Nanobody variants against a Bacillales group-specific protein

The target is group-specific protein from Bacillales, possibly a single domain of it: MGNIYSAQNIAAYFIYELNEQRVFINSEALQHLLAKVEMDWKSRFGHSAFSENVSSLTTSKYAVKEVYEAYKECGECHLQIPAKEWHLEYGKFQLVHRPYGVPAFTADEQMLINNIIAKYREVILKKVS

The starting binder is a nanobody, numbered sequentially along its chain: QVQLVESGGGLVQPGGSLRLSCAASTRGFSLFAMNWVRQPPGKGLEWVSGINPDGTETVYADSVEGRFTIIRDNDKKMVYLQMTSLKTEDTAVYYCAKDTGSSGRLTGRFDSEGQGTQVTVSS

The two are predicted to dock like this:
């Protein structure tokens, strides 16, 4: 079936997971990962994973504009933590900034994401070697 | 481009009423909780109200409870804020925001994307 998520949350997952694996990820790589999610999700589940509009990297410098805007200031630097969103904390009316949370992927969704990460990791290891 | 467009603001007298609208172009709109937030002149963002995905649960800031009603129409991808008994303290730019958690909870995490709509309550 495949759920629909915010691209910010899927991006957060990639950032957290690749940092856990000690694999380099910058803003450009993040956009390529999101483009791969778009392709594989449509193939597997028949629709986009993203609540946001998706652009083609052949005609645009981003797959998801909202994610591009969130990380463009980092340039080519490694992304260590996700961008922040507003969060309503205890005390009812206090808003604080916290990093985007991660999706609760189903097993099928997690397998798809894991495969994308594995392929990306292969590419990165070749470039470093 | 812009996924959320707010409208319906204006100038009203104290005690008056307004209905704000938020048009969404978000894929899977009915899966996300939605919020209204506002920014009074010279102040930071203030949370106003939230509504869960199917519209069965609503939550309000104490300052607006009993006066404001949040409503959604999932078929039309719309969120509304019905405001009554308006006070000068309600003067602000109002924004709708998609909850990024997808949890269906009354309050949550969100980012603001629209230009907002100005509400001015003045005699």

All structures and binding outcomes here are predictions from modeled complexes, not measurements.

1. Binder Thr107 has no steady contact with the target. Does the T107V variant bind less or more avidly than the starting design? Result: Less avidly, by prediction, so the start remains the working design. The variant cannot be placed reliably on the target. Valine replaces a hydroxyl with a methyl, but the contacts do not explain why that matters.

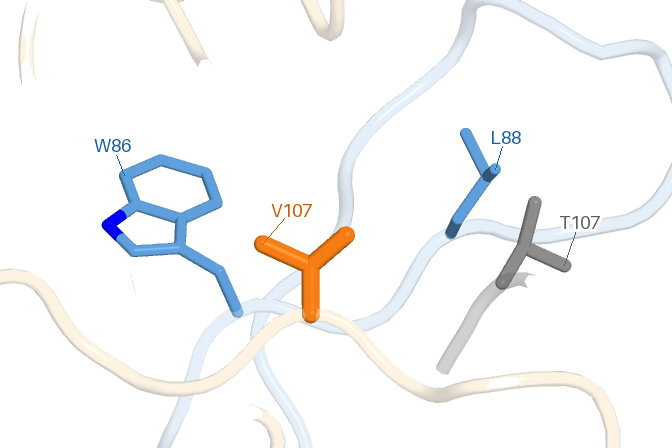
T107V laid onto the earlier pose, with the old side chain gray, the new one orange, and target Trp86 and Leu88 blue. Throughout, dashed lines are the polar contacts of just the one model drawn; the description keeps to bonds found in a majority of the models.

2. Binder Thr26 rests against target Ser51. Does binding get worse or better with T26G? Result: Worse, the prediction says. No dependable binding arrangement emerges. Glycine removes the side chain and frees the backbone, either of which could unsettle the contact with target Ser51.

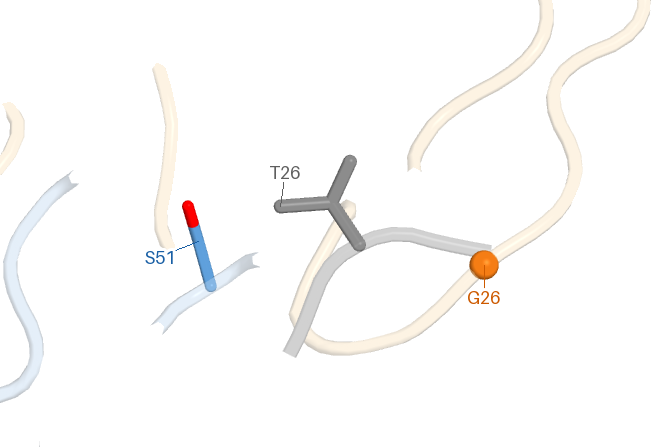
T26G beside target Ser51.

3. Binder Gly28 only grazes target Ile4. What does G28E do to binding? Result: It is predicted to impair binding. The modeled placement is uncertain. Glutamate may be too large for this spot, or the loop may need glycine's backbone freedom.

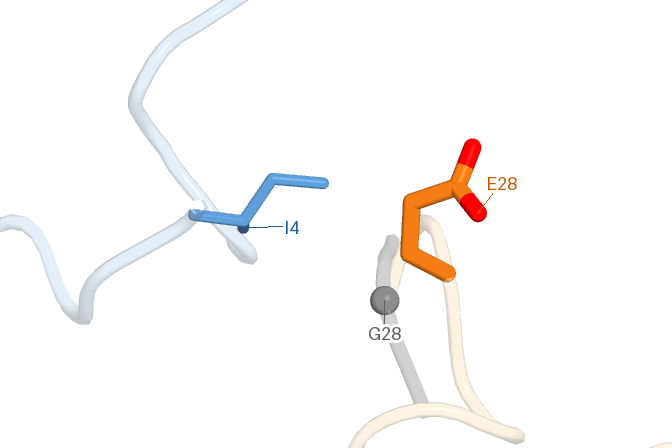
G28E beside target Ile4.

4. Binder Asp111 forms a hydrogen bond with target Tyr100. Does the D111H variant bind less or more avidly than the working design? Result: Less avidly, as computed. The model offers no trustworthy contacts, but a mostly neutral histidine ring is plausibly a poor substitute for a carboxylate as the tyrosine's partner.

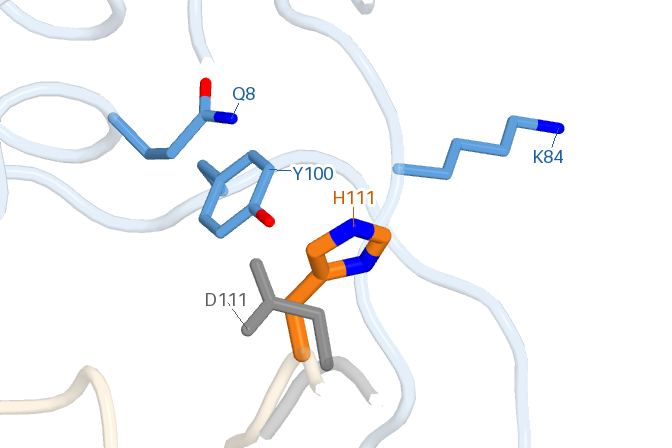
D111H with target Gln8, Lys84 and Tyr100.

5. Binder Phe32 lies against target Ile4, Tyr5 and Ser51. Is binding worse or better with F32L? Result: Worse, according to the model, which finds no convincing way to seat the variant. Leucine is still hydrophobic, so this patch may need the breadth and flatness of the ring as well.

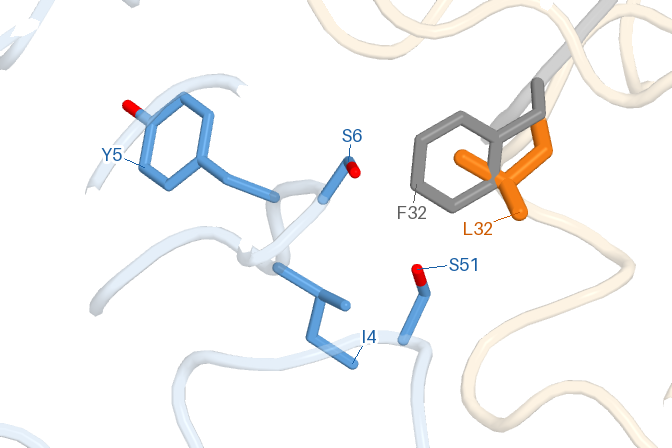
F32L with target Ile4, Tyr5, Ser6 and Ser51.

6. Binder Gly101 makes no lasting target contact. How does G101Q affect binding? Result: It enhances predicted binding and enters the working design. Gln101 forms a hydrogen bond with target Asn9, and binder Ser102 gains one to the backbone of target Ile4, while binder Lys98 loses its bond to target Ser51. The new polar links probably outweigh that loss.

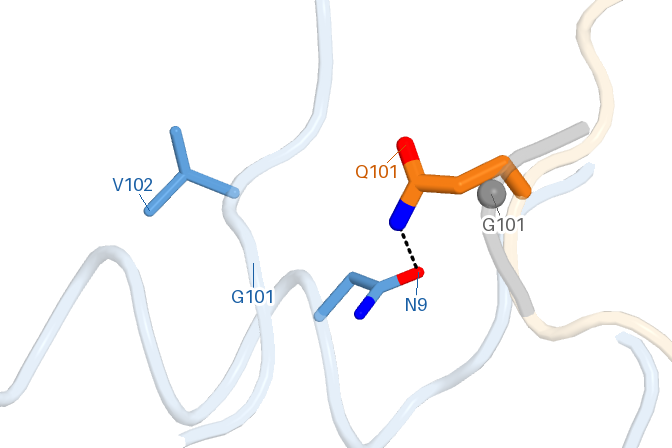
G101Q with target Asn9, Gly101 and Val102.

7. Binder Pro53 has no consistent partner on the target. Does the P53G variant bind less or more avidly? Result: Far more avidly, by prediction, and the mutation is carried forward. Gly53 has no steady contact either. Elsewhere, binder Arg109 settles against target Glu85, and binder Phe32 loses touch with target Tyr5. These shifts hardly explain so large a gain; removing proline's rigid ring may let the binder relax into a more suitable shape.

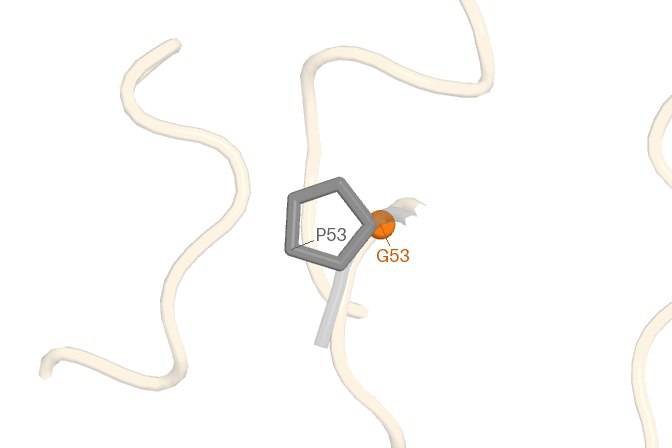
P53G, with no target residue near enough to be drawn.

8. Binder Phe110 presses against target Trp86 and Leu95 and shares a backbone hydrogen bond with that tryptophan. Does binding get worse or better with F110M? Result: Better, as modeled, and Met110 joins the working design. It keeps those contacts. Binder Val37 now reaches both target residues, and binder Leu45 gains a backbone bond with target Leu95, although binder Arg109 leaves target His87. Slim, flexible methionine probably lets the surrounding surfaces close together.

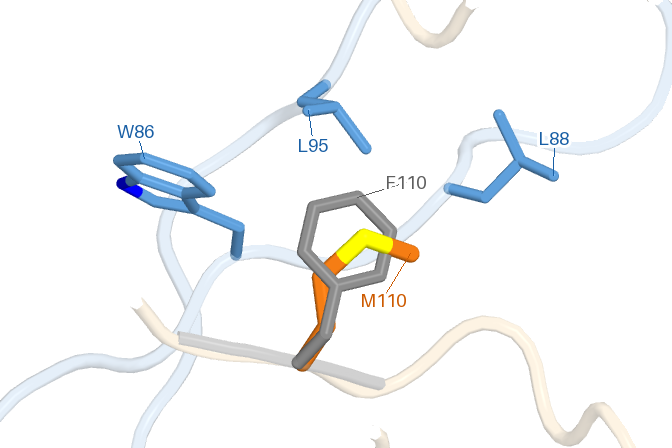
F110M with target Trp86, Leu88 and Leu95.

9. Binder Phe32 now touches target Ile4 and Ser51. What does F32D do to binding? Result: It is predicted to impair binding severely. No reliable complex is found. Like leucine, aspartate lacks the ring that seems to matter here, and it would also put a charge beside the nonpolar target Ile4.

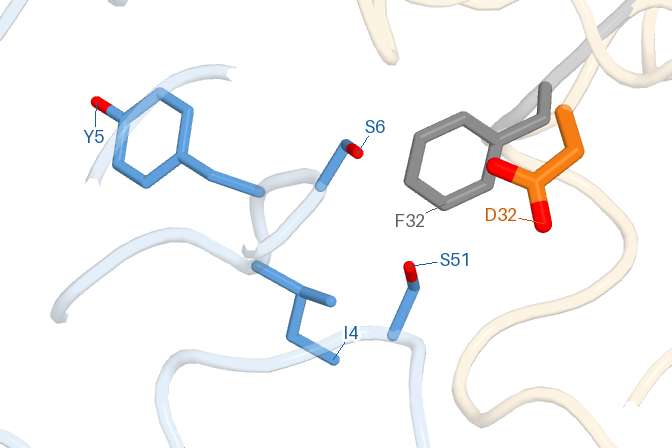
F32D laid onto the earlier pose, with target Ile4, Tyr5, Ser6 and Ser51.

10. Binder Lys98 now just brushes target Ser6 and Ser51. Does the K98T variant bind less or more avidly? Result: Far less avidly, as computed. Thr98 has no steady target contact. Binder Gln101 recovers a lapsed bond to target Asn9, but binder Leu45 loses its backbone bond with target Leu95, and binder Tyr95 parts from target Trp86. Lysine may act indirectly, supporting the shape of the loop that follows it.

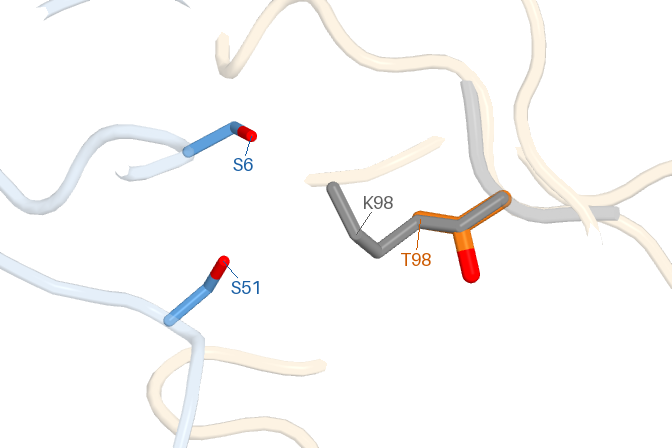
K98T with target Ser6 and Ser51.

11. Binder Asp111 both leans on target Tyr100 and forms a hydrogen bond with it. Is binding worse or better with D111Y? Result: Much worse, the prediction says. Tyr111 lies against target Gln8 and Tyr100 and bonds to target Glu52, while binder Lys98 and the backbone of binder Thr100 gain hydrogen bonds to target Ser6. The hydrogen bond to target Tyr100 is gone, however, and the added contacts apparently cannot replace it.

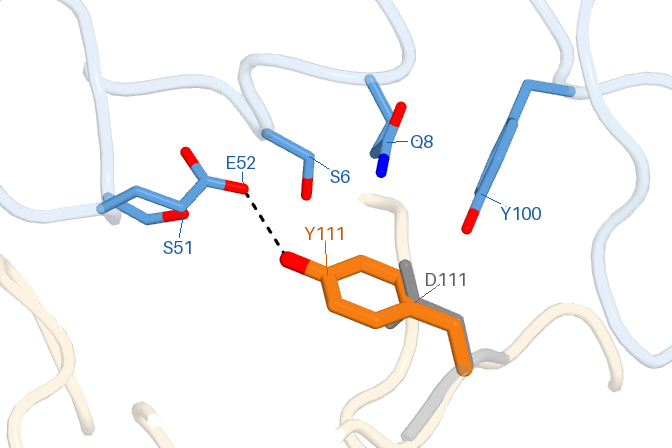
D111Y with target Ser6, Gln8, Ser51, Glu52 and Tyr100.

12. Binder Met110 nestles against target Trp86 and Leu95, with a backbone bond to the former. What is the effect of M110W? Result: It greatly impairs predicted binding. Trp110 keeps these contacts, binder Gln3 meets target Glu52, and binder Arg109 meets target His87. Yet binder Val37 separates from target Trp86 and Leu95, and binder Leu45 loses its backbone bond to the latter. The bulky indole probably props the surfaces apart.

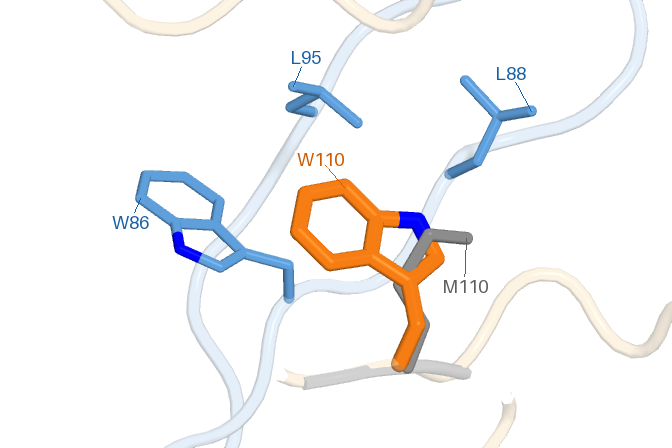
M110W with target Trp86, Leu88 and Leu95.

13. The M110Y variant replaces the same binder methionine lying against target Trp86 and Leu95. Does it bind less or more avidly? Result: Far less avidly, by prediction. Tyr110 preserves the direct contacts, but binder Val37 loses target Trp86, and binder Leu45 loses both its packing and its backbone bond with target Leu95. Taken with phenylalanine and tryptophan, this suggests that an aromatic ring here keeps its neighbors from the target.

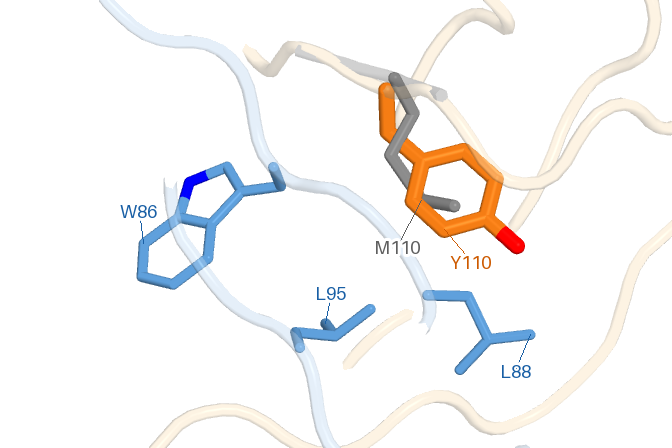
M110Y with target Trp86, Leu88 and Leu95.

14. Binder Gly28 still makes only glancing contact with target Ile4. Does binding get worse or better with G28L? Result: Much worse, as modeled. Leu28 rests on target Ile4, but binder Arg27 stops packing against target Ile4 and Ser48. The new hydrophobic contact seems to come at the expense of a more valuable neighbor.

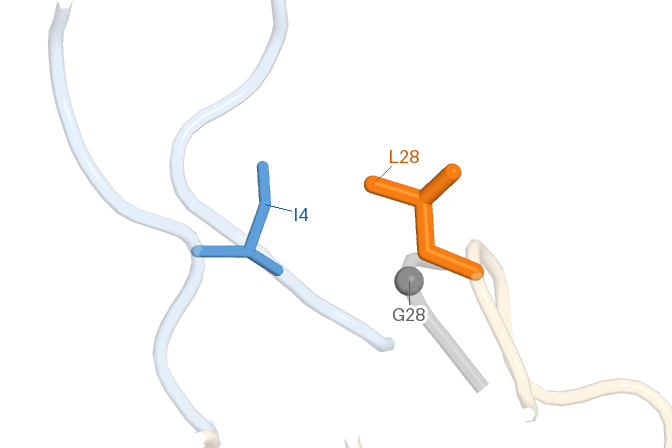
G28L beside target Ile4.

15. Binder Ser102 forms a hydrogen bond with the backbone of target Ile4. What does S102P do to binding? Result: It leaves predicted binding about unchanged, and the working design keeps serine. Pro102 gives up the bond and sits against target Tyr5, apparently an even trade of polar contact for nonpolar contact.

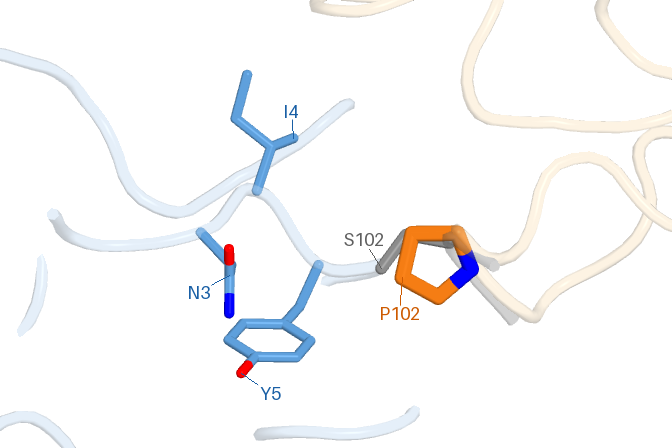
S102P with target Asn3, Ile4 and Tyr5.

16. Binder Thr100 has a hydrogen bond to target Glu85 and touches target Tyr100. Does the T100Q variant bind less or more avidly? Result: Less avidly, as computed. Gln100 still touches the tyrosine but bonds to target Ser6 instead. A short hydroxyl side chain paired with charged glutamate may be worth more than a flexible amide paired with neutral serine.

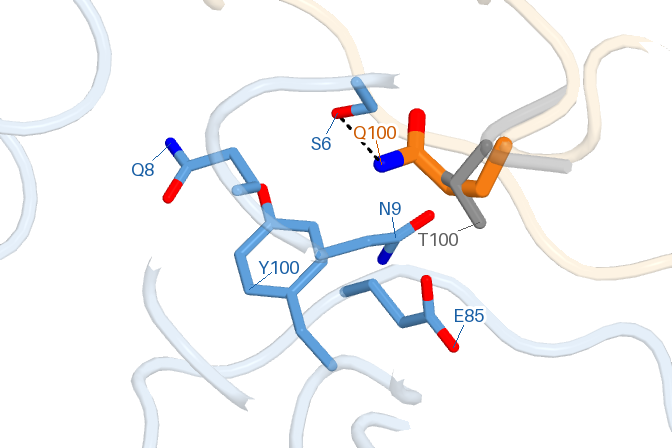
T100Q with target Ser6, Gln8, Asn9, Glu85 and Tyr100.

17. Binder Gly28 lies just within reach of target Ile4. Is binding worse or better with G28D? Result: Much worse, the prediction says. Asp28 meets target Ile4, and binder Arg27 again loses its packing against target Ile4 and Ser48. Since glutamate, leucine and aspartate all fare poorly, the likely problem is having a side chain here, whatever its charge.

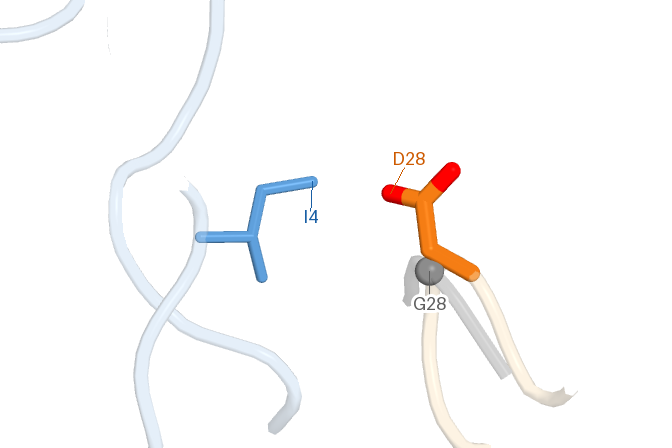
G28D beside target Ile4.

18. Binder Asp111 engages target Tyr100 through packing and a hydrogen bond. How does D111E affect binding? Result: It leaves predicted binding roughly the same, so aspartate stays. Glu111 retains both interactions and adds a hydrogen bond to target Ser6, but brings its negative charge near target Glu52. These effects may cancel. Set beside histidine and tyrosine, glutamate suggests that the important feature is a carboxylate bonded to target Tyr100.

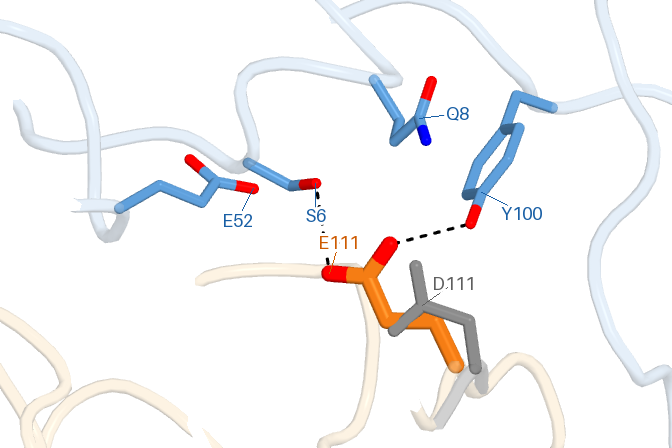
D111E with target Ser6, Gln8, Glu52 and Tyr100.

The best design overall carries G101Q+P53G+F110M and is predicted to bind far better than the start: QVQLVESGGGLVQPGGSLRLSCAASTRGFSLFAMNWVRQPPGKGLEWVSGINGDGTETVYADSVEGRFTIIRDNDKKMVYLQMTSLKTEDTAVYYCAKDTQSSGRLTGRMDSEGQGTQVTVSS

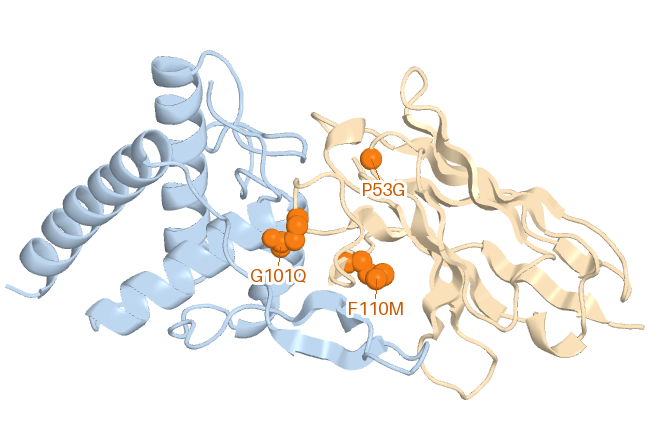
The whole final complex, with the target pale blue, the binder pale orange, and the residues changed by G101Q+P53G+F110M as orange spheres.

In this confidently modeled complex, the predictions favor close hydrophobic packing around target Trp86, Leu88, Phe93 and Leu95, supplied by binder Val37, Leu45, Trp47 and Met110. Backbone hydrogen bonds from binder Leu45, Trp47, Gly108 and Met110 secure that patch. Around target Ile4 and Ser51, they favor keeping binder Thr26, the hydrogen-bonding Arg27, glycine at 28 and an aromatic ring at 32.

Among polar contacts, they favor an acidic side chain at binder position 111 for target Tyr100, and threonine at binder position 100 for target Glu85, which also forms a salt bridge with binder Arg109. Glutamine is preferred to glycine at binder position 101, though its bond to target Asn9 does not persist in the final model, and position 102 accepts serine or proline. Binder Gly53 and Lys98 are favored despite little or no direct contact.

The binder changes to avoid, by these predictions, are rings at 110 or 111, an added side chain at 28, loss of the ring at 32, and valine at 107. A new contact is a poor bargain when it displaces the packing or hydrogen bonds that carry the interface.